Side-chain preferences of a minibinder against a glycoside hydrolase family 42 protein

The target is a bacterial glycoside hydrolase family 42 N-terminal domain-containing protein, possibly a single domain of it, with the sequence: MKRSLGVCYYPEHWPEEIWALDAQQMVETGLAWVRIGEFAWSRLEPQPGQFDWGWLDRAIATLGTAGLKVILGTPTATPPRWMLDKYPDMLARNSAGEVRKFGSRRHYCFSHAAYRDEARRITRLMAERYGAHPSIAALHHSH

The starting design is a 73-residue minibinder with the sequence: SEEEEHIEEIVKMFKKVQNKPPDDYDDDYVEMIFMDDDEFYFLEFSVEDAKEFIRNNKVFSSEDFAKWRAKNR

Structure prediction before any mutation:
């Protein structure tokens, strides 16, 4: 198969009983791929070093049982709140080094050393847990 | 045509399953993954551009379409 389509999906936003119904519909319409996980860091690691993999394990299994190939997004685009508390200087800075703020919006400095260390850490943990999983076709870094 | 109905169903499903709070995503846009020759492309289109892309890139085999048609008779 040289060309195929997939969908970006967010199992954490749905009751679990919906996952199999959605996966079946995806397969029935002809989709081959589903990407999950790319905004899930706060769900996977709600506190530093404390992980909840169970829902992700179940989501991958449900999608894979339906016949989909899973692309697992590394969840690094949206760091959890505890990282902002731990590293308040992760917010983007102007050329004078001042933290940039836009009302209630925030801009993250993805080149910040602590952010990069934390992103490598959770990416490594995901690769270790899921890298040999038969339903996982790829890990994908969204930024 | 049956092919256009298939495309409409796919785009409708894309919009359904991409719902993610607190997403300020424009309702007119859909996200899709396109696999071509071992490369993944992560694409965002308006609804109409997504339909055009699917139509023009022959992304489904005749087996994929036949499977869908059999379920929708």
């Amino acid at each position: 198969m040289k060309r195929s389509l997939g969908v970006c999906y967010y199992p954490e936003h749905w009751p679990e009983e919906i996952w199999a119904l959605d996966a079946q519909q995806m397969v029935e319409t002809g989709l081959a791929w589903v990407r999950i996980g790319e905004f899930a860091w706060s769900r996977l690691e709600p506190q530093p070093g404390q992980f909840d993999w169970g829902w992700l394990d179940r989501a991958i299994a449900t999608l894979g049982t339906a016949g989909l190939k899973v692309i697992l997004g590394t969840p690094t685009a949206t760091p959890p709140r505890w990282m902002l508390d731990k590293y308040p200087d992760m917010l983007a800075r102007n050329s004078a080094g001042e933290v940039r703020k836009f009302g209630s919006r925030r801009h993250y400095c993805f080149s910040h050393a602590a952010y990069r260390d934390e992103a490598r850490r959770i990416t490594r943990l995901m690769a270790e847990r899921y890298g040999a999983h038969p339903s996982i076709a790829a890990l994908h870094h969204s930024h | 045509s049956e092919e256009e109905e298939h495309i409409e169903e796919i785009v409708k499903m894309f919009k359904k399953v991409q719902n993610k709070p607190p997403d300020d995503y424009d309702d007119d846009y859909v996200e899709m993954i396109f696999m071509d020759d071992d490369e993944f492309y992560f694409l965002e289109f308006s609804v109409e551009d997504a339909k055009e892309f699917i139509r023009n890139n022959k992304v489904f085999s005749s087996e994929d379409f036949a499977k869908w048609r059999a379920k929708n008779r």

The site combines strands, a helix and loops. The binder's first strand pairs with the target backbone at S4 and G6, and its two strands cover target W33, R35, I71 and H140. Its first helix lies along the target helix bearing D22, Q25, M26 and T29, and the following loop passes target Y10 and H13. Nothing here is measured in a laboratory: both the structures and the effects of edits are computed. Each mutant is compared with the parent sequence, meaning the best design so far, and every edit is to the binder.

The first mutant carries I10->M in the first helix, where the isoleucine only grazes target T29 and L31. If we introduce this edit, what we see is looser predicted binding. The methionine rests against target T29, and the contacts do not readily explain the loss. The compact, branched isoleucine may simply seat the helix better.

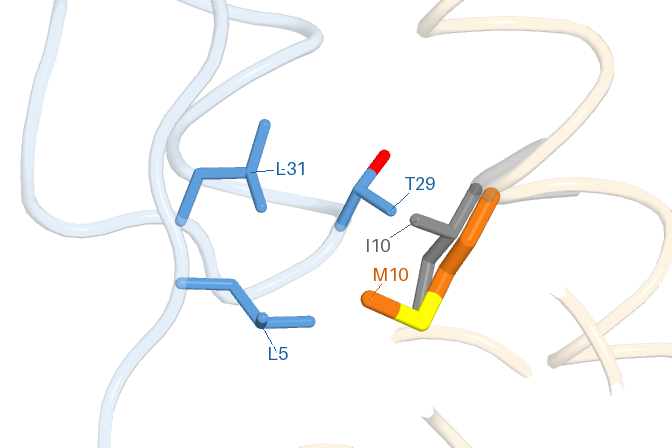
Binder edit I10->M beside target L5, T29 and L31, with the old side chain in gray, the new one in orange and target residues in blue. The close-ups each come from a single predicted structure, whose polar contacts are dashed; the text goes by what most predictions agree on, which may be fewer bonds.

N57->Q lengthens a loop residue whose backbone forms a hydrogen bond with target R3. This variant brings no predicted gain and no loss. Glutamine keeps the bond, as is reasonable for a main-chain interaction, and the loss of packing elsewhere against target L5, C8 and E28 has no evident cost.

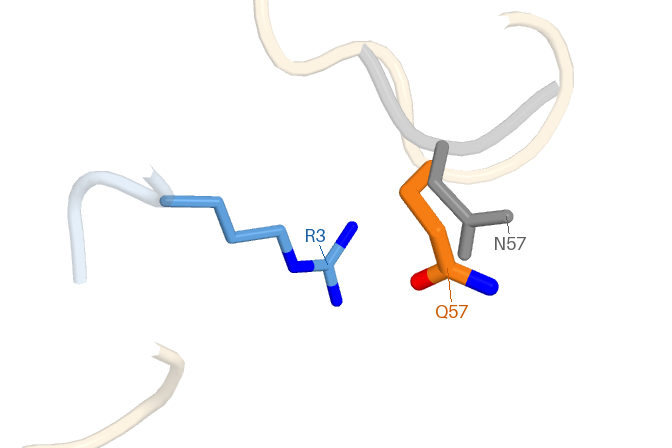
Binder edit N57->Q beside target R3.

K58->E reverses the charge of the adjacent loop residue, which brushes target R3. It seems that this edit, placed in the parent sequence, is inconsequential for predicted binding. The glutamate makes equally marginal contact with the arginine, probably too little for their opposite charges to matter.

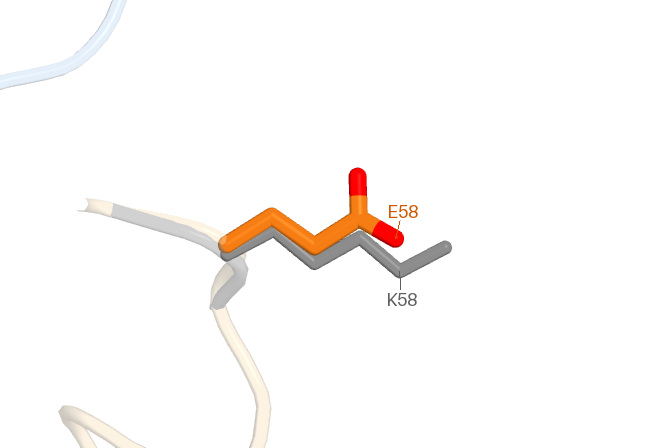
Binder edit K58->E, with no target residue close enough to be drawn.

F60->L replaces a loop aromatic that lies against target L5 and G30. With leucine introduced, modelled binding holds steady. Leucine still meets target L5, although binder F34 no longer does, and binder D64 takes up the contact with target G30. A smaller hydrophobic side chain appears sufficient here.

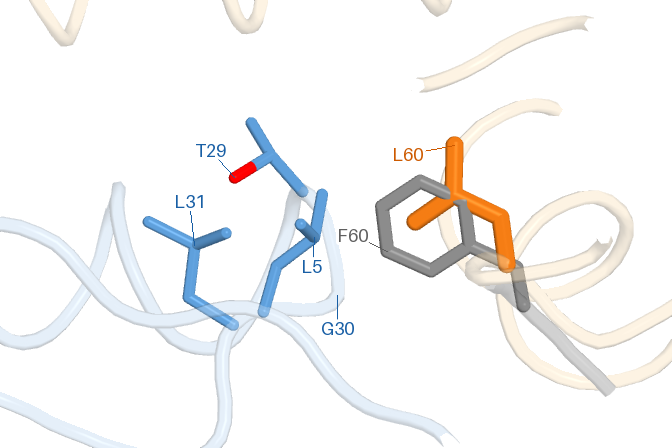
Binder edit F60->L among target L5, T29, G30 and L31.

D37->G removes a loop side chain just beyond the first strand, at the edge of contact with target K2. The variant is predicted to bind about as well as the parent sequence. Glycine forms a main-chain hydrogen bond with the backbone of target K2, while binder I33 loses contact with target C8. The two changes may offset each other, or both may be minor.

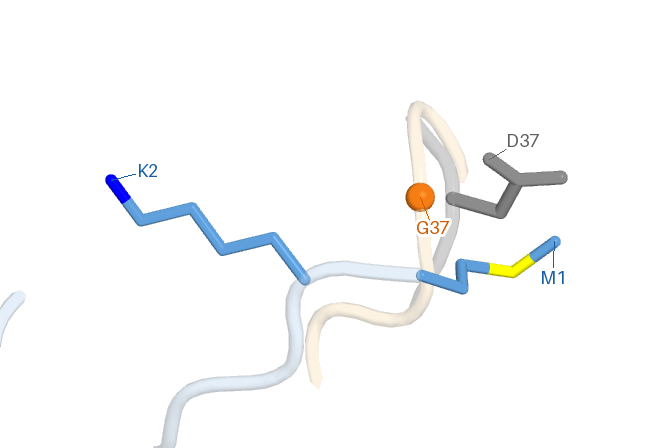
Binder edit D37->G near target M1 and K2.

M35->P falls in the first strand, where methionine pairs its backbone with that of target S4 and leans on target W33. In the parent sequence, this edit appears strongly unfavorable to predicted binding. No reliable pose emerges, so new contacts cannot be assigned. Proline lacks an amide hydrogen and constrains the backbone, which probably disrupts the strand pairing.

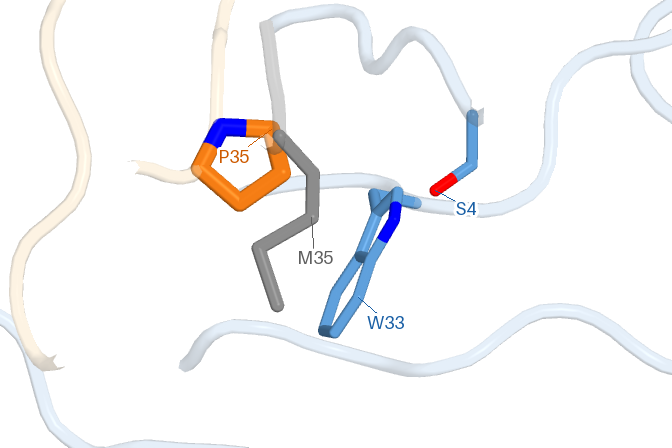
Binder edit M35->P with target S4 and W33.

E31->Q neutralizes a first-strand residue that contacts target C8 and hydrogen bonds to target Y10. If we make this edit, predicted binding stays level. Glutamine preserves both interactions, suggesting that neither requires a negative charge.

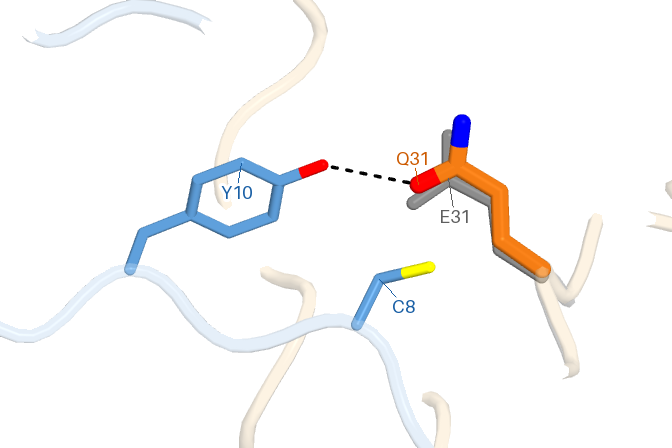
Binder edit E31->Q beside target C8 and Y10.

M35->W returns to the strand methionine that meets target S4 and W33. The tryptophan variant shows neither gain nor loss in computed binding. Both the backbone bond and the packing persist, although binder K16 loses its salt bridge to target D22. The position seems to have room for bulk, provided the backbone can still pair.

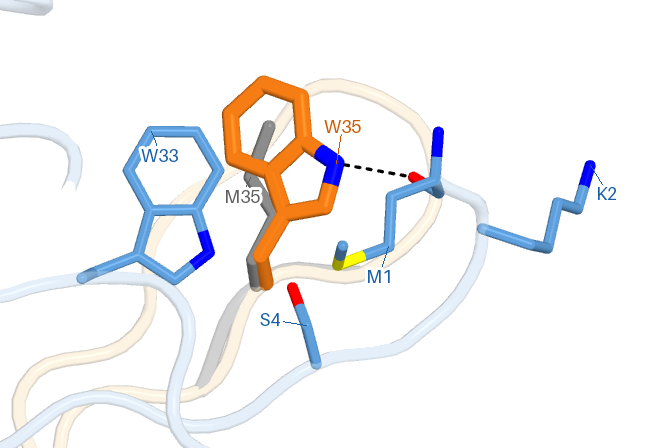
Binder edit M35->W with target M1, K2, S4 and W33.

F42->E puts an acid in the second strand, where phenylalanine covers target R35, I71 and H140. It seems that this edit is unfavorable to modelled binding. Glutamate forms a salt bridge with target R35 but sits close to the like charge of target E38. Binder I33 loses target I71, and binder F40 exchanges target W33 for H140. The new ion pair probably cannot compensate for the repulsion and the lost nonpolar cover.

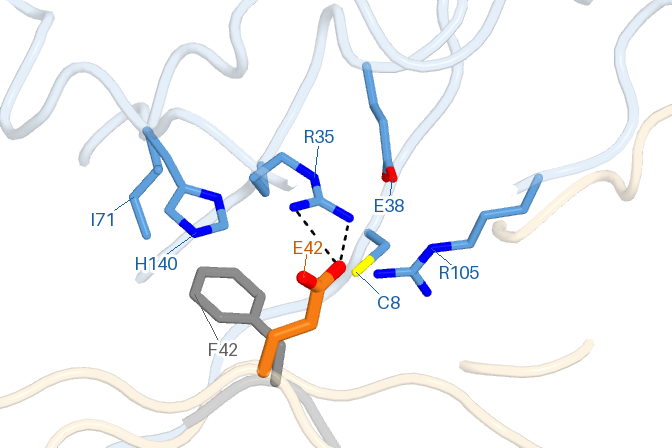
Binder edit F42->E among target C8, R35, E38, I71, R105 and H140.

N19->W alters the loop after the first helix, where the asparagine's backbone hydrogen bonds to target H13. If we introduce tryptophan, we see tighter predicted binding, and this mutant becomes the parent sequence. The indole lies against target Y10, H13 and F39, an aromatic cluster that plausibly suits a broad, flat ring. Binder P21 now reaches target F39, and binder D23 reaches target S104. These gains apparently outweigh the lost contacts of binder K20 with target H13 and binder F34 with target L5, as well as the approach of binder E31 to the like-charged target E38.

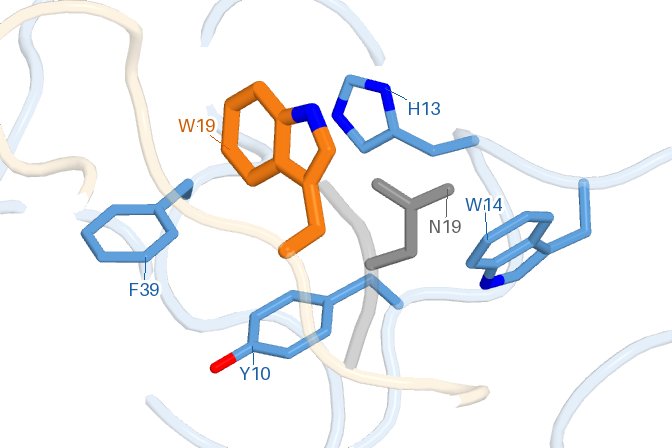
Binder edit N19->W with target Y10, H13, W14 and F39.

D23->E extends the loop aspartate that now rests on target S104. This variant is predicted to bind no better and no worse. Glutamate only skims target G103 and S104, which suggests that close contact from this position contributes little.

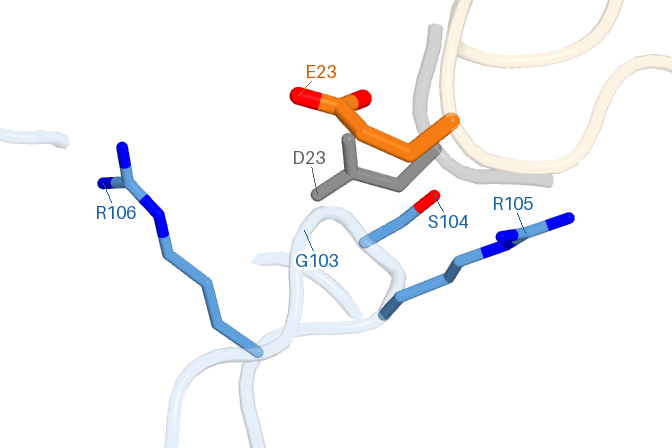
Binder edit D23->E near target G103, S104, R105 and R106.

K58->S shortens the loop lysine that lightly touches target R3. Placed in the parent sequence, the edit appears immaterial to predicted binding. Serine makes no lasting contact with the target. Since basic, acidic and small polar residues all fare alike, this side chain is probably peripheral to the interface.

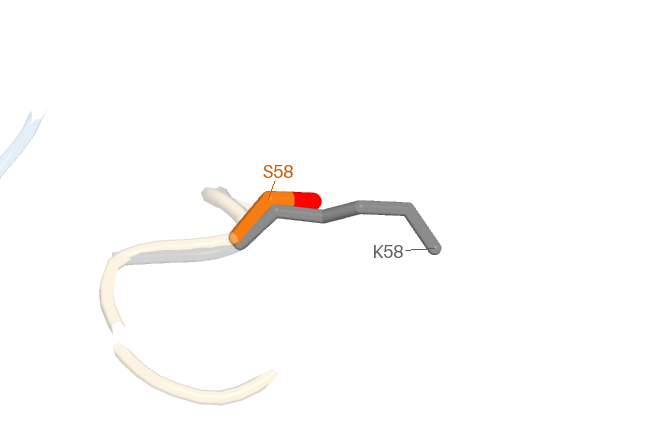
Binder edit K58->S, with no target residue near enough to be shown.

W19->S puts a small polar residue in place of the loop tryptophan that lies against target Y10, H13 and F39. When we introduce it, modelled binding loosens. Serine merely grazes target W14. Binder P21, D23 and I33 lose contact with target F39, S104 and V7, respectively, while binder V17 and K20 regain target D22 and H13. As neither serine nor asparagine matches tryptophan, the large ring is the likely source of the advantage, and binder W19 stays.

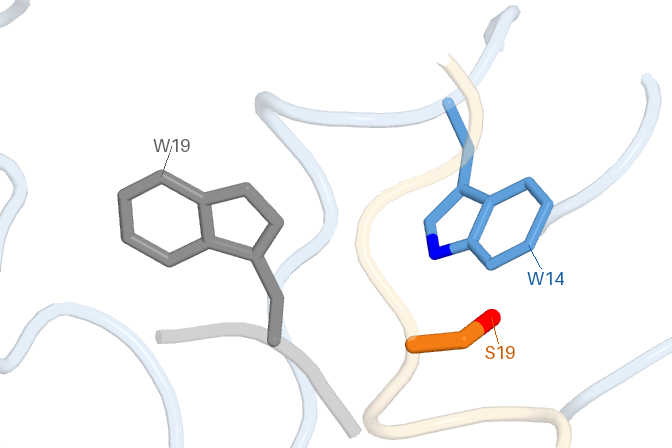
Binder edit W19->S near target W14, with the old binder laid onto the new pose.

K16->R exchanges basic residues in the first helix, where lysine forms a salt bridge with target D22 and a hydrogen bond with target Q25. This variant is one to keep: it is predicted to bind better, and the parent sequence now carries both R16 and W19. Arginine has the same partners as lysine, so the contacts alone do not explain the gain. Its planar guanidinium group may engage the two with better geometry.

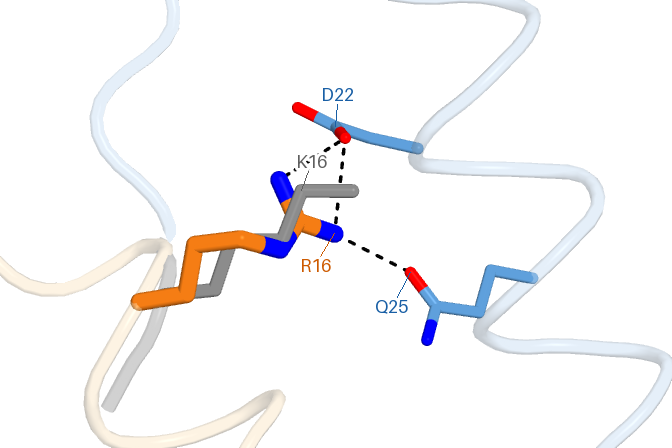
Binder edit K16->R beside target D22 and Q25.

I33->F enlarges a central residue of the first strand, which pairs with the backbone of target G6 and fits against target G6, V7, C8, R35 and I71. The edit seems detrimental to computed binding. Phenylalanine keeps the backbone bond and reaches target H140 but gives up target V7 and I71. Binder E31 loses the salt bridge to target R35 that it makes in the parent sequence, and binder D23 and D36 lose their packing with target S104 and R3. The ring probably fits this space less well than a branched aliphatic chain.

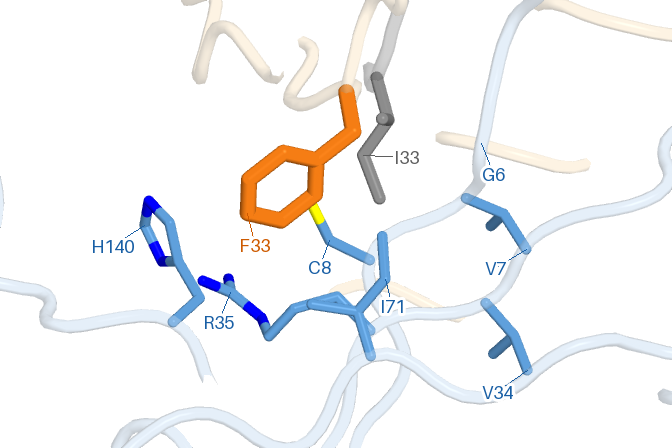
Binder edit I33->F among target G6, V7, C8, V34, R35, I71 and H140.

E31->D shortens the strand glutamate that touches target C8, hydrogen bonds to target Y10 and pairs with target R35, close to target E38. If we introduce aspartate, predicted binding is essentially unchanged. Only the contact with target C8 remains. Relief from charge repulsion may balance the lost polar bonds or, given that glutamine is also tolerated, those bonds may count for little.

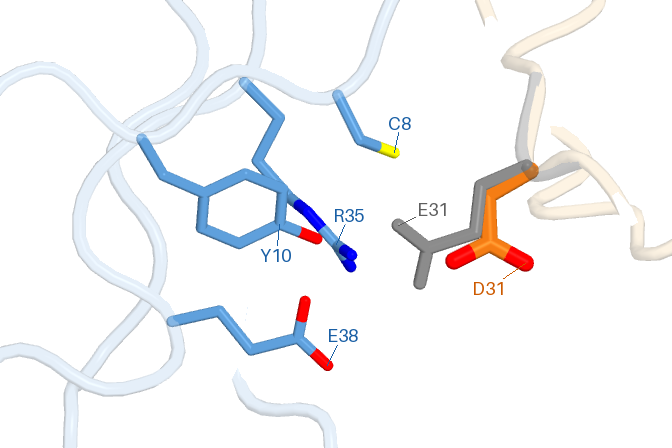
Binder edit E31->D with target C8, Y10, R35 and E38.

M35->Y places a phenol ring on the first strand, where methionine bonds to the backbone of target S4 and touches target W33. The variant offers no predicted gain or loss. Tyrosine retains both interactions, as tryptophan does, supporting the view that the backbone matters more here than the exact side chain.

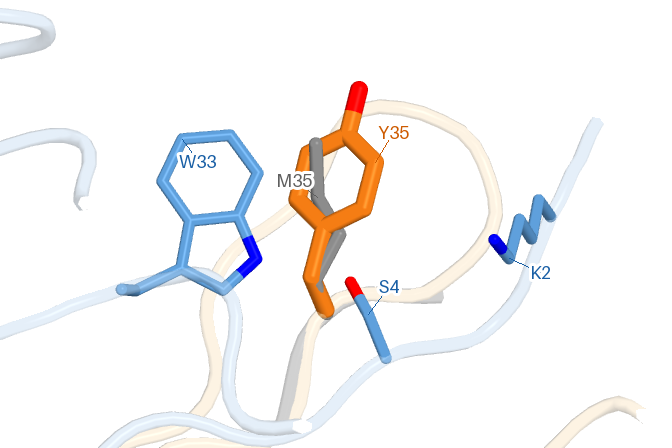
Binder edit M35->Y beside target K2, S4 and W33.

M13->P changes a first-helix residue nestled among target Q25, M26, T29 and L31. It seems that this edit, placed in the parent sequence, is highly unfavorable to predicted binding. The complex is too uncertain for its contacts to be read. Proline likely distorts the helix while also removing a long nonpolar side chain, and this mutant cannot separate the two effects.

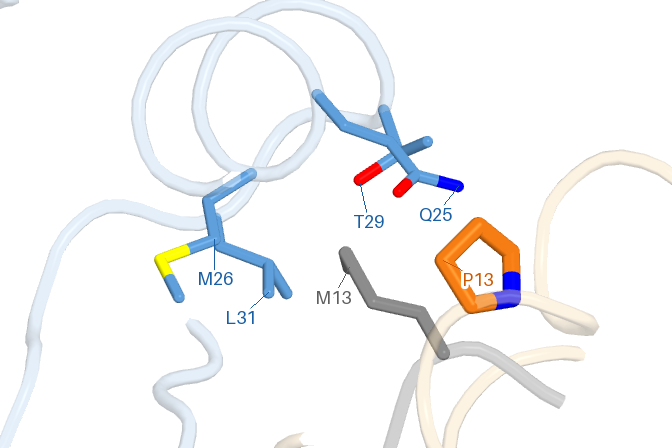
Binder edit M13->P with target Q25, M26, T29 and L31, the variant laid onto the earlier design's pose.

The best design overall is K16->R/N19->W, which has a confidently modelled interface and is predicted to bind better than the starting design. Its sequence is: SEEEEHIEEIVKMFKRVQWKPPDDYDDDYVEMIFMDDDEFYFLEFSVEDAKEFIRNNKVFSSEDFAKWRAKNR

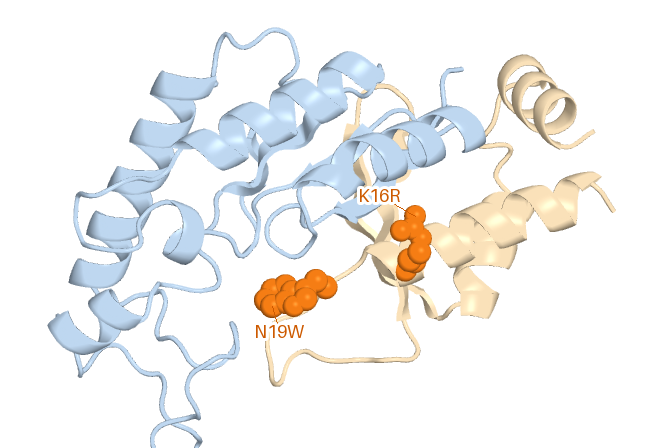
The whole final complex, with the target in pale blue, the binder in pale orange and the side chains of K16->R/N19->W as orange spheres.

Against this target, the predictions favor a binder strand paired with the backbone of target S4 and G6, together with an intact helix that sets binder M13 against target M26, T29 and L31. On the binder's strands, they prefer isoleucine to phenylalanine at 33, and phenylalanine to glutamate at 42. In its first helix, they prefer isoleucine to methionine at 10, and arginine to lysine at 16, facing target D22 and Q25. At binder position 19 they favor a large aromatic, tryptophan, against target Y10, H13 and F39. Binder D24 also forms salt bridges with target R105 and R106 in the final model, though no mutant tests their value.

Binder positions 23, 31, 37, 57, 58 and 60 tolerate the replacements tried, and position 35 accepts methionine, tryptophan or tyrosine. The predictions argue most strongly against proline in the paired strand or the contacting helix. They also disfavor a small polar residue facing the target's aromatic cluster, and an acid near target E38 in place of nonpolar packing, even when it gains a salt bridge.